The starting design is a nanobody that lays all three CDR loops, and part of its framework, against a largely helical surface of an XRE family transcriptional regulator from Selenomonadaceae.

Target: MSINIHLLRSCMTYNSLTEEDVRKAIGMDKATFSTRMKDGDFTISQIHKMMRYIPLALEDVCSIFFSDDWGEYK

Starting nanobody: QVQLQESGGGLVQAGGSLRLSCVASGRSISDDLMVWFRQAPGKERKFVAAIFRELEFYAESVKGRFTISRDNAKNTVHLQMNSLKPEDTAVYYCHSRDLRTFADYWGKGTQVTVSS

Modelled complex:
């Protein structure tokens, strides 16, 4: 199951981060990053690096990386 | 078969402390999102704290009083609860979310009762 790329981009914009900023922070080449931003198929280590770099509340972490079916925990 | 077992609940006076533990068996939780929820009588289950690797998240009502931590060698998550208040009275549930499969696992809960 892929991550929510649209919400990830929105969170980057809200935090004044470009895709290039995030790409460099996670240490990914441009071609590979472009592909991952289309398919959402990041590794756990890459997701962890993004979570360290991008300031996210738990709700955003869950919505982007851990699937929307978590809404029941409220 | 994956199981989560909470422990450390009990009766404590306001201002006191408790330390909850959640021991997992059947899989490693080192790459899971681990969450504590609580449910007060007659209320819906609410988020308390979460941990993913070293990243910690807290509900506003517990920030500065509760600390979540993980001991990967023991496959255990802890919740240190300080400065407890009567409104912290609830059944506390441990929850595990597997990032790769999105499978959810729940413990049976442990009762925390804070008397005034």
């Amino acid at each position: 199951m892929s991550i929510n790329i649209h919400l990830l981009r929105s969170c980057m914009t809200y935090n004044s981060l470009t895709e290039e900023d995030v790409r460099k922070a996670i240490g990914m080449d441009k071609a590979t990053f472009s592909t991952r931003m289309k398919d959402g198929d990041f590794t756990i280590s890459q997701i962890h690096k993004m979570m360290r770099y991008i300031p996210l509340a738990l709700e955003d972490v869950c919505s982007i990386f851990f699937s929307d079916d978590w809404g029941e925990y409220k | 078969q994956v199981q989560l077992q909470e422990s450390g609940g009990g009766l404590v006076q306001a201002g006191g402390s408790l330390r909850l533990s959640c021991v997992a068996s059947g899989r490693s939780i080192s790459d899971d999102l681990m969450v504590w929820f609580r449910q007060a009588p007659g209320k819906e289950r609410k988020f308390v704290a979460a941990i993913f690797r070293e990243l910690e998240f807290y509900a506003e009502s517990v920030k500065g009083r509760f600390t979540i931590s993980r001991d990967n060698a023991k496959n255990t998550v802890h919740l240190q609860m300080n400065s407890l208040k009567p409104e912290d009275t609830a059944v506390y549930y441990c929850h595990s979310r597997d990032l790769r499969t999105f499978a959810d696992y729940w413990g049976k809960g442990t009762q925390v009762t804070v008397s005034s």

Numbering runs sequentially along each chain and follows no antibody scheme. All structures are computed, and every verdict on binding describes the quality of a predicted interface, untested by experiment.

In the binder's CDR2, Phe52, Leu55 and Phe57 gather around target Met51, while Arg53 and Glu54 hydrogen-bond to target His48. CDR1 places Asp31 against target Ile44, and Leu33 against target Phe66 and Trp70. CDR3 also converges on target Phe66, through Arg97, Leu99 and Phe102. From the framework, Phe37 meets target Tyr73 and Phe47 meets target Leu58. Each candidate carries mutations in the nanobody and is judged against the reference, the best design so far.

The first candidate carries Glu54Gln and is a much poorer predicted binder. Glu54 pairs its hydrogen bond to target His48 with a salt bridge to target Arg52. Glutamine has nearly the same shape but no charge, and the mutant cannot be placed reliably on the target. That suggests the charge matters, although there are no new contacts to inspect.

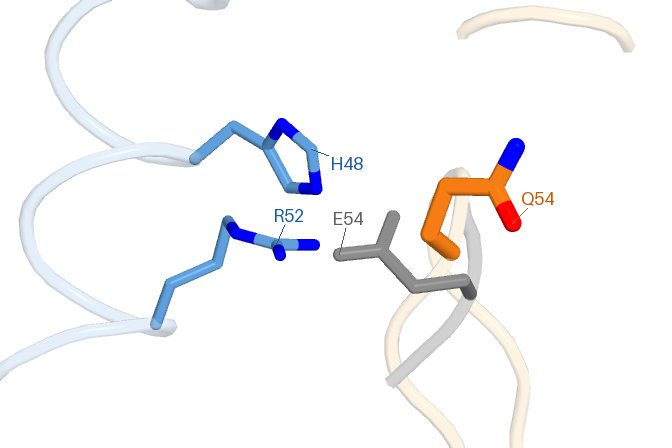
Glu54Gln beside target His48 and Arg52, with the old side chain gray, the new one orange and target residues blue. Dashes in these pictures mark polar contacts in a single prediction; the text counts only contacts that most of the models share.

Phe52Leu, Arg53Phe and Glu56Thr together give a predicted gain. Leu52 keeps target Met51 and Phe66 but gives up His48. Phe53 trades arginine's hydrogen bond for broader packing across target Ile44, His48 and Met51, a patch that plausibly suits an aromatic ring. Binder position 56 makes no consistent contact before or after. The credit cannot be divided, and all three mutations pass into the new reference.

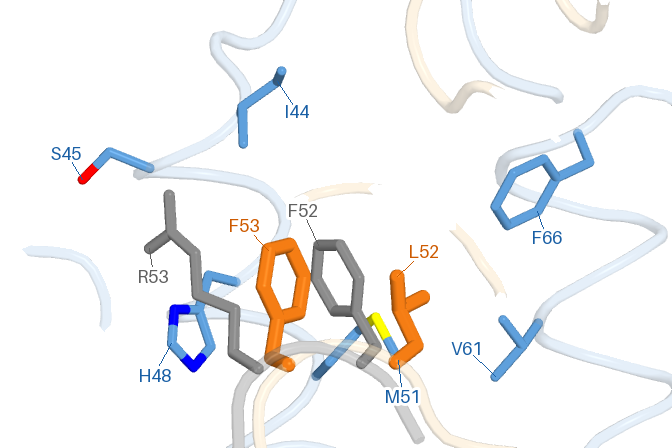
Phe52Leu and Arg53Phe among target Ile44, His48, Met51 and Phe66.

With Leu33Ser, Asp98Asn and Phe102Ser, the predicted loss is large. Leu33 lies against target Leu58 and Phe66 in the reference, whereas serine touches Trp70. Ser102 loses the ring's contacts with target Phe66 and Ser67, and binder position 98 has little contact to lose. Replacing two hydrophobic side chains with small polar ones probably leaves this greasy surface poorly covered.

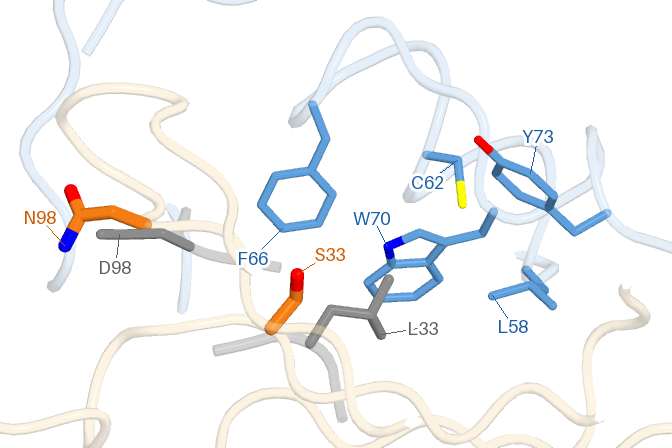
Leu33Ser and Asp98Asn near target Leu58, Phe66 and Trp70.

The candidate combining Phe57Tyr, Arg97Leu and Phe102Arg is a poorer predicted binder. Tyr57 leaves target Ala57 and Val61 and hydrogen-bonds to Lys74. Leu97 cannot keep the salt bridge to target Asp68, though Arg102 forms one with Asp69. The nanobody shifts, taking its Leu33 off target Leu58 and Phe66, so the new polar bonds apparently fail to repay the disturbed packing.

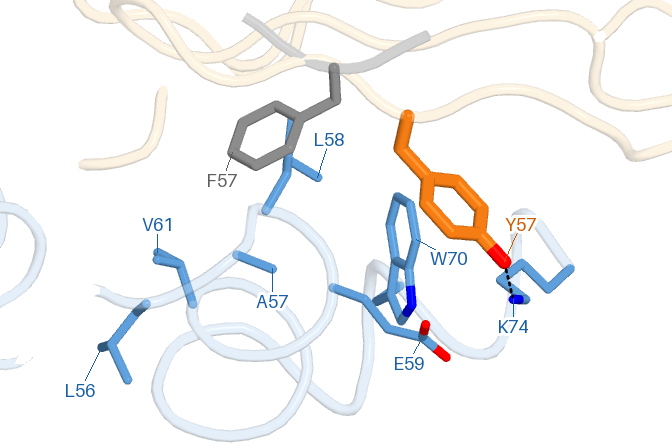
Phe57Tyr with target Ala57, Leu58, Val61, Trp70 and Lys74.

Leu33Val with Arg100Ser brings a large predicted loss. Like serine before it, Val33 contacts target Trp70 instead of Leu58 and Phe66, while Ser100 loses arginine's packing against target Ile44. Valine is hydrophobic but shorter than leucine, so reach may matter here, although either mutation could be responsible.

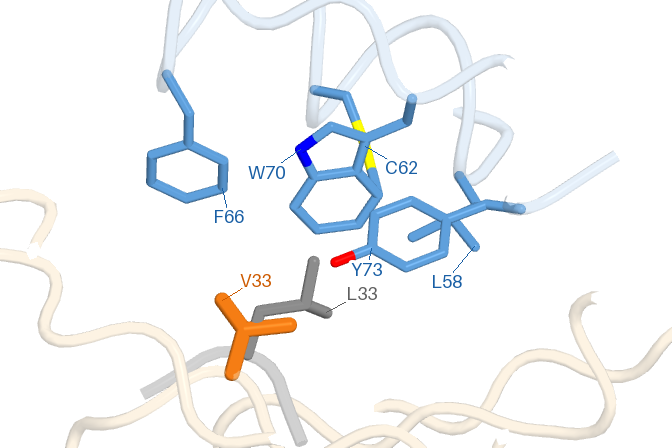
Leu33Val near target Leu58, Phe66 and Trp70.

Leu33Trp, Glu54Tyr and Phe102Asp make a far poorer predicted binder. No trustworthy pose emerges, leaving only the old contacts to reason from. Tryptophan may crowd the space by target Leu58 and Phe66, tyrosine cannot form the salt bridge to target Arg52, and aspartate puts a charge where a ring lay against target Phe66.

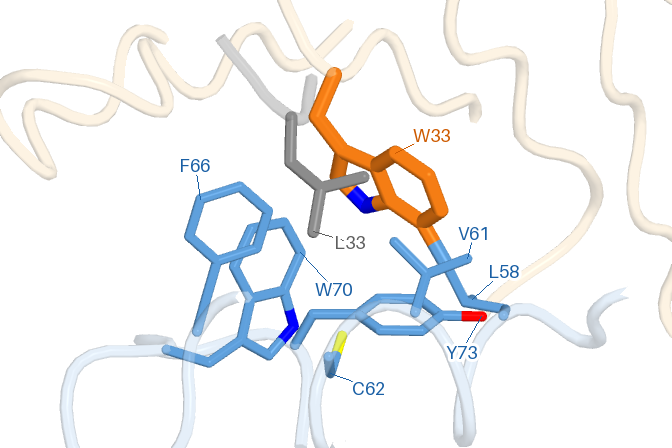
Leu33Trp with target Leu58, Val61, Phe66 and Trp70.

Next come Leu52Phe, Phe53Gly and Phe102Arg, for a predicted loss. Phe52 adds contacts with target Ile47 and Val61, and Arg102 hydrogen-bonds to the target backbone at Ser2 and Phe65. Gly53, however, only grazes target His48, and binder Glu54 loses its hold on that histidine. Removing the ring at 53 may outweigh the additions.

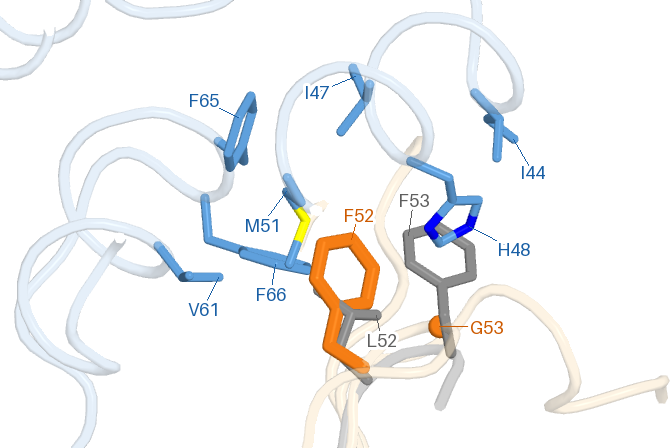
Leu52Phe and Phe53Gly among target Ile44, Ile47, His48, Met51 and Val61.

Phe53Ile alone produces a large predicted loss. Isoleucine touches target His48 and Arg52 but misses Ile44 and Met51, and binder Glu54 again loses its hydrogen bond to target His48. Because this is a single mutation, the lesson is cleaner: hydrophobicity is not enough, and the long, flat ring seems to span the helix in a way a branched side chain cannot.

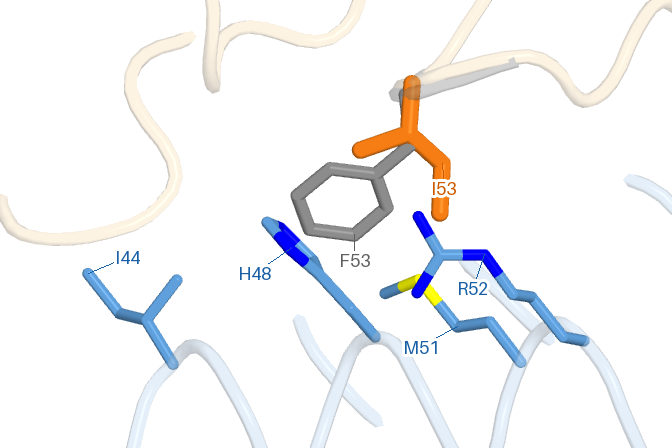
Phe53Ile beside target Ile44, His48, Met51 and Arg52.

The candidate with Val35Tyr and Phe57Val is a much poorer predicted binder. Tyr35 loses valine's contact with target Tyr73, and Val57 keeps target Leu58 but exchanges Ala57 and Val61 for Glu59. The nanobody settles differently, again pulling its Leu33 away from target Leu58 and Phe66. Enlarging one side chain while shrinking another probably spoils the fit.

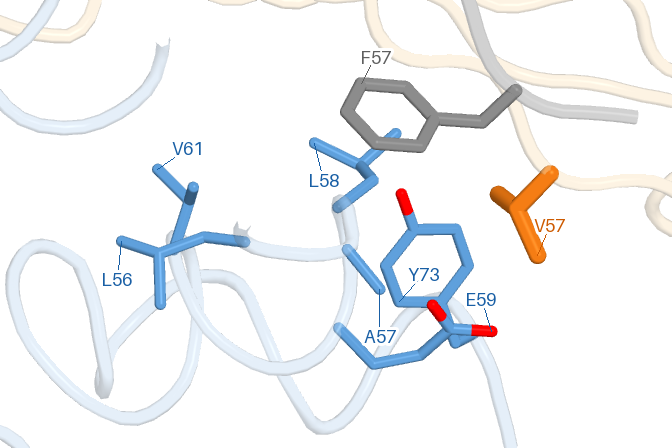
Phe57Val with target Ala57, Leu58, Glu59 and Val61.

For Glu54Leu, Arg97Lys and Phe102Tyr, the result is a large predicted loss. Lys97 preserves the salt bridge to target Asp68, and Tyr102 stays on target Phe66 while leaving Ser67. Leu54 forfeits both the hydrogen bond to target His48 and the salt bridge to Arg52. Given the result of Glu54Gln, the missing carboxylate is the likeliest cause.

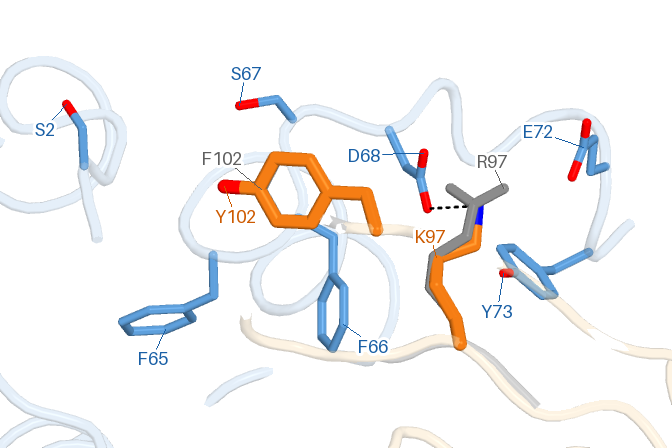
Arg97Lys and Phe102Tyr near target Phe66, Ser67 and Asp68.

Leu55Ile yields a better predicted binder and becomes the reference. Both side chains rest against target Met51, so the contacts do not explain the gain. Isoleucine branches closer to the backbone and might fit this part of the loop better, but that is conjecture.

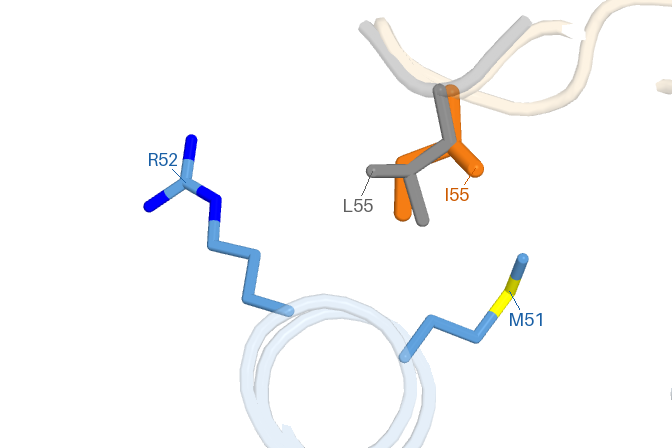
Leu55Ile beside target Met51 and Arg52.

Arg97Lys paired with Phe102Arg gives a predicted gain, and both are carried forward. In the reference being replaced, Arg97 and Phe102 simply lean on target Phe66. The new residues keep that contact, while Lys97 makes a salt bridge to target Asp68 and Arg102 hydrogen-bonds to the backbone of target Ser2 and Phe65. Long basic side chains can pack with their stems and bond with their tips, which may suit this edge of the hydrophobic patch. Each mutation has already appeared in a losing candidate, a reminder that a combination's result need not apply to its members.

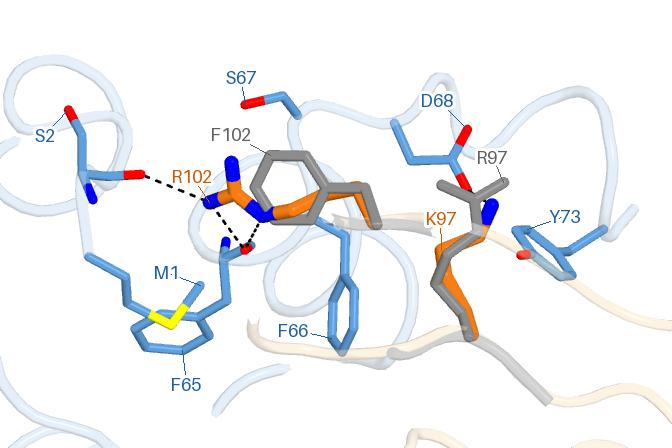
Arg97Lys and Phe102Arg with target Ser2, Phe65, Phe66 and Asp68.

Asp31Gly, Leu52Val and Asp98Glu add up to a predicted loss. Gly31 gives up target Ile44, Val52 retains target Met51 and Phe66, and binder position 98 remains marginal. Binder Arg100 also leaves target Ile44, for Ile3, Asp41 and Phe42, and Arg102 loses its bond to target Ser2. Thinner coverage of that Ile44 may cost more than the new contacts return.

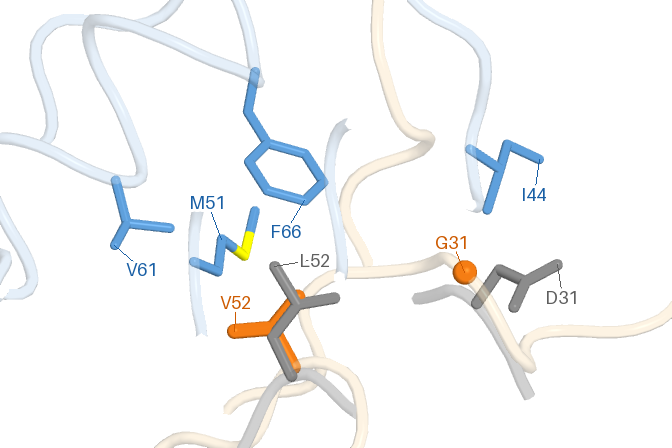
Leu52Val and Asp31Gly near target Ile44, Met51 and Phe66.

With Leu52Lys, Ile55Thr and Asp98Tyr, the nanobody is a far poorer predicted binder. Its position on the target is too uncertain to read contacts from. In the reference, Leu52 and Ile55 both cover target Met51, so a charge and a hydroxyl there are plausibly unwelcome. The part played by binder Tyr98 is unknown.

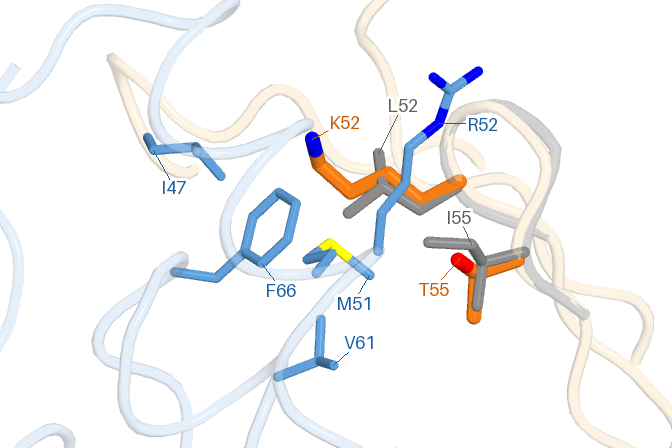
Leu52Lys and Ile55Thr laid onto the reference pose, near target Met51, Arg52 and Phe66.

A candidate carrying Glu54Asp, Ile55Leu and Lys97Tyr shows a large predicted loss. Asp54 keeps both polar bonds but no longer packs against target His48. Leu55 undoes an earlier gain and lacks the contact with target Arg52 that isoleucine makes in this reference. Tyr97 reaches target Trp70 but surrenders the salt bridge to Asp68. Several costs may be accumulating.

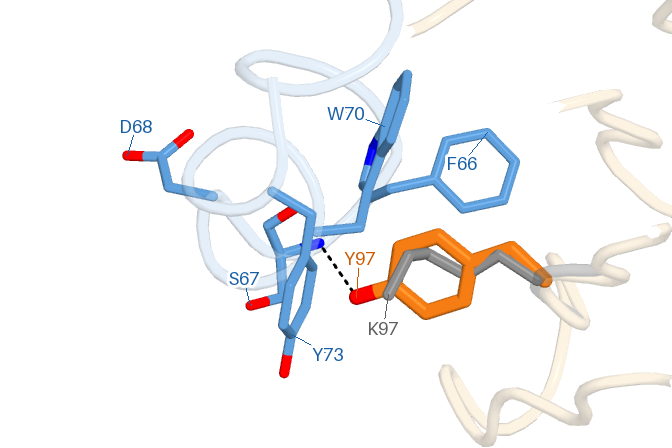
Lys97Tyr with target Phe66, Asp68 and Trp70.

Leu52Glu plus Lys97Ser makes a much poorer predicted binder, for which no dependable complex emerges. Glutamate would face target Met51 and Phe66, which offer no compensating charge, and serine cannot form a salt bridge to target Asp68. Either could account for the loss.

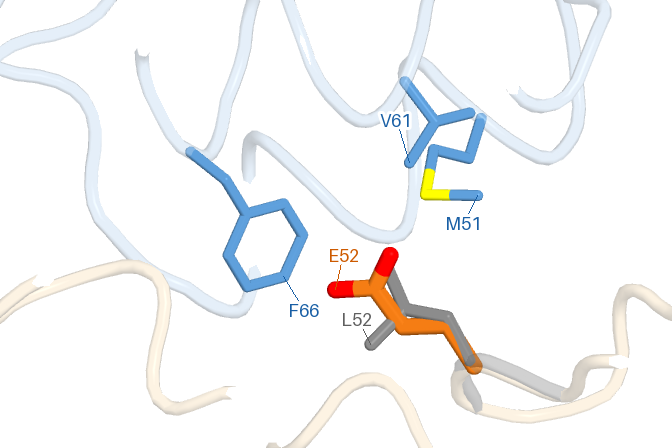
Leu52Glu laid onto the reference pose, near target Met51, Val61 and Phe66.

Leu33Tyr and Lys97His lead to a large predicted loss. Tyr33 keeps target Leu58 and Phe66 and adds Trp70, but binder Ala50 and Ile55 each lose a contact, perhaps through crowding. His97, shorter and usually uncharged, stays on target Phe66 without engaging Asp68. An extra contact at one position need not mean a better overall fit.

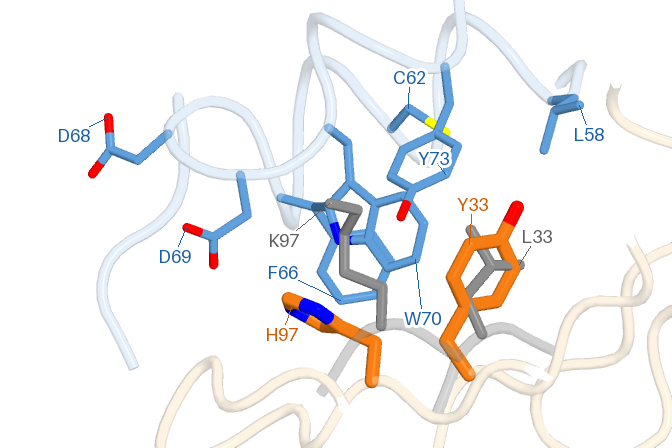
Leu33Tyr and Lys97His among target Leu58, Phe66, Asp68 and Trp70.

Phe53Gly on its own is a far poorer predicted binder. The ring's packing across target Ile44, His48 and Met51 dwindles to a brush with His48. Binder Glu54 also lets go of that histidine, and Arg100 leaves target Ile44, suggesting that the ring supports other contacts besides making its own.

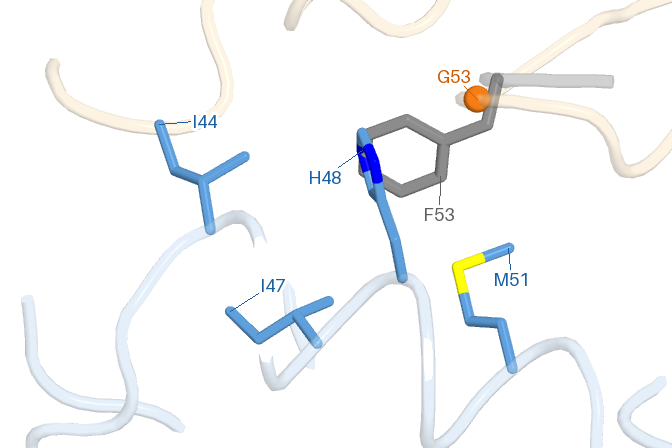
Phe53Gly beside target Ile44, Ile47, His48 and Met51.

The best design overall carries Phe52Leu, Arg53Phe, Leu55Ile, Glu56Thr, Arg97Lys and Phe102Arg. It is a much better predicted binder than the start, and its interface is modelled with confidence.

Final nanobody: QVQLQESGGGLVQAGGSLRLSCVASGRSISDDLMVWFRQAPGKERKFVAAILFEITFYAESVKGRFTISRDNAKNTVHLQMNSLKPEDTAVYYCHSKDLRTRADYWGKGTQVTVSS

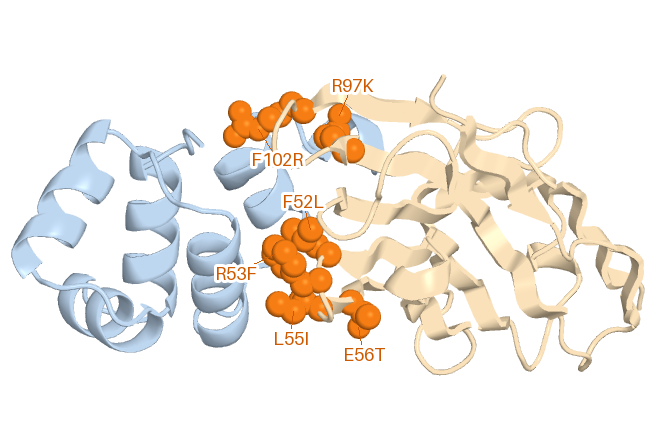
The final complex, with the target pale blue, the binder pale orange and side chains that differ from the start as orange spheres.

Against this target, the predictions favor close hydrophobic packing over its Ile44, Met51, Leu58 and Phe66, bordered by well-placed charges. Single mutations give the firmest evidence: the binder does best with an aromatic ring at 53, a glutamate at 54 for target His48 and Arg52, and isoleucine over leucine at 55. Combinations point, less certainly, to leucines at 33 and 52, phenylalanine at 57, and long basic residues at 97 and 102, where lysine reaches target Asp68 and arginine the target backbone. Binder Phe37, Phe47, Ala50 and Leu99 also supply packing, though no candidate tests them.

The predictions argue against removing the ring at 53 or the charge at 54. Candidates that put a charge at 52, resize 33, replace Phe57 or drop the positive charge at 97 also fare poorly, always alongside other mutations. New polar bonds appear to help only when the existing packing survives.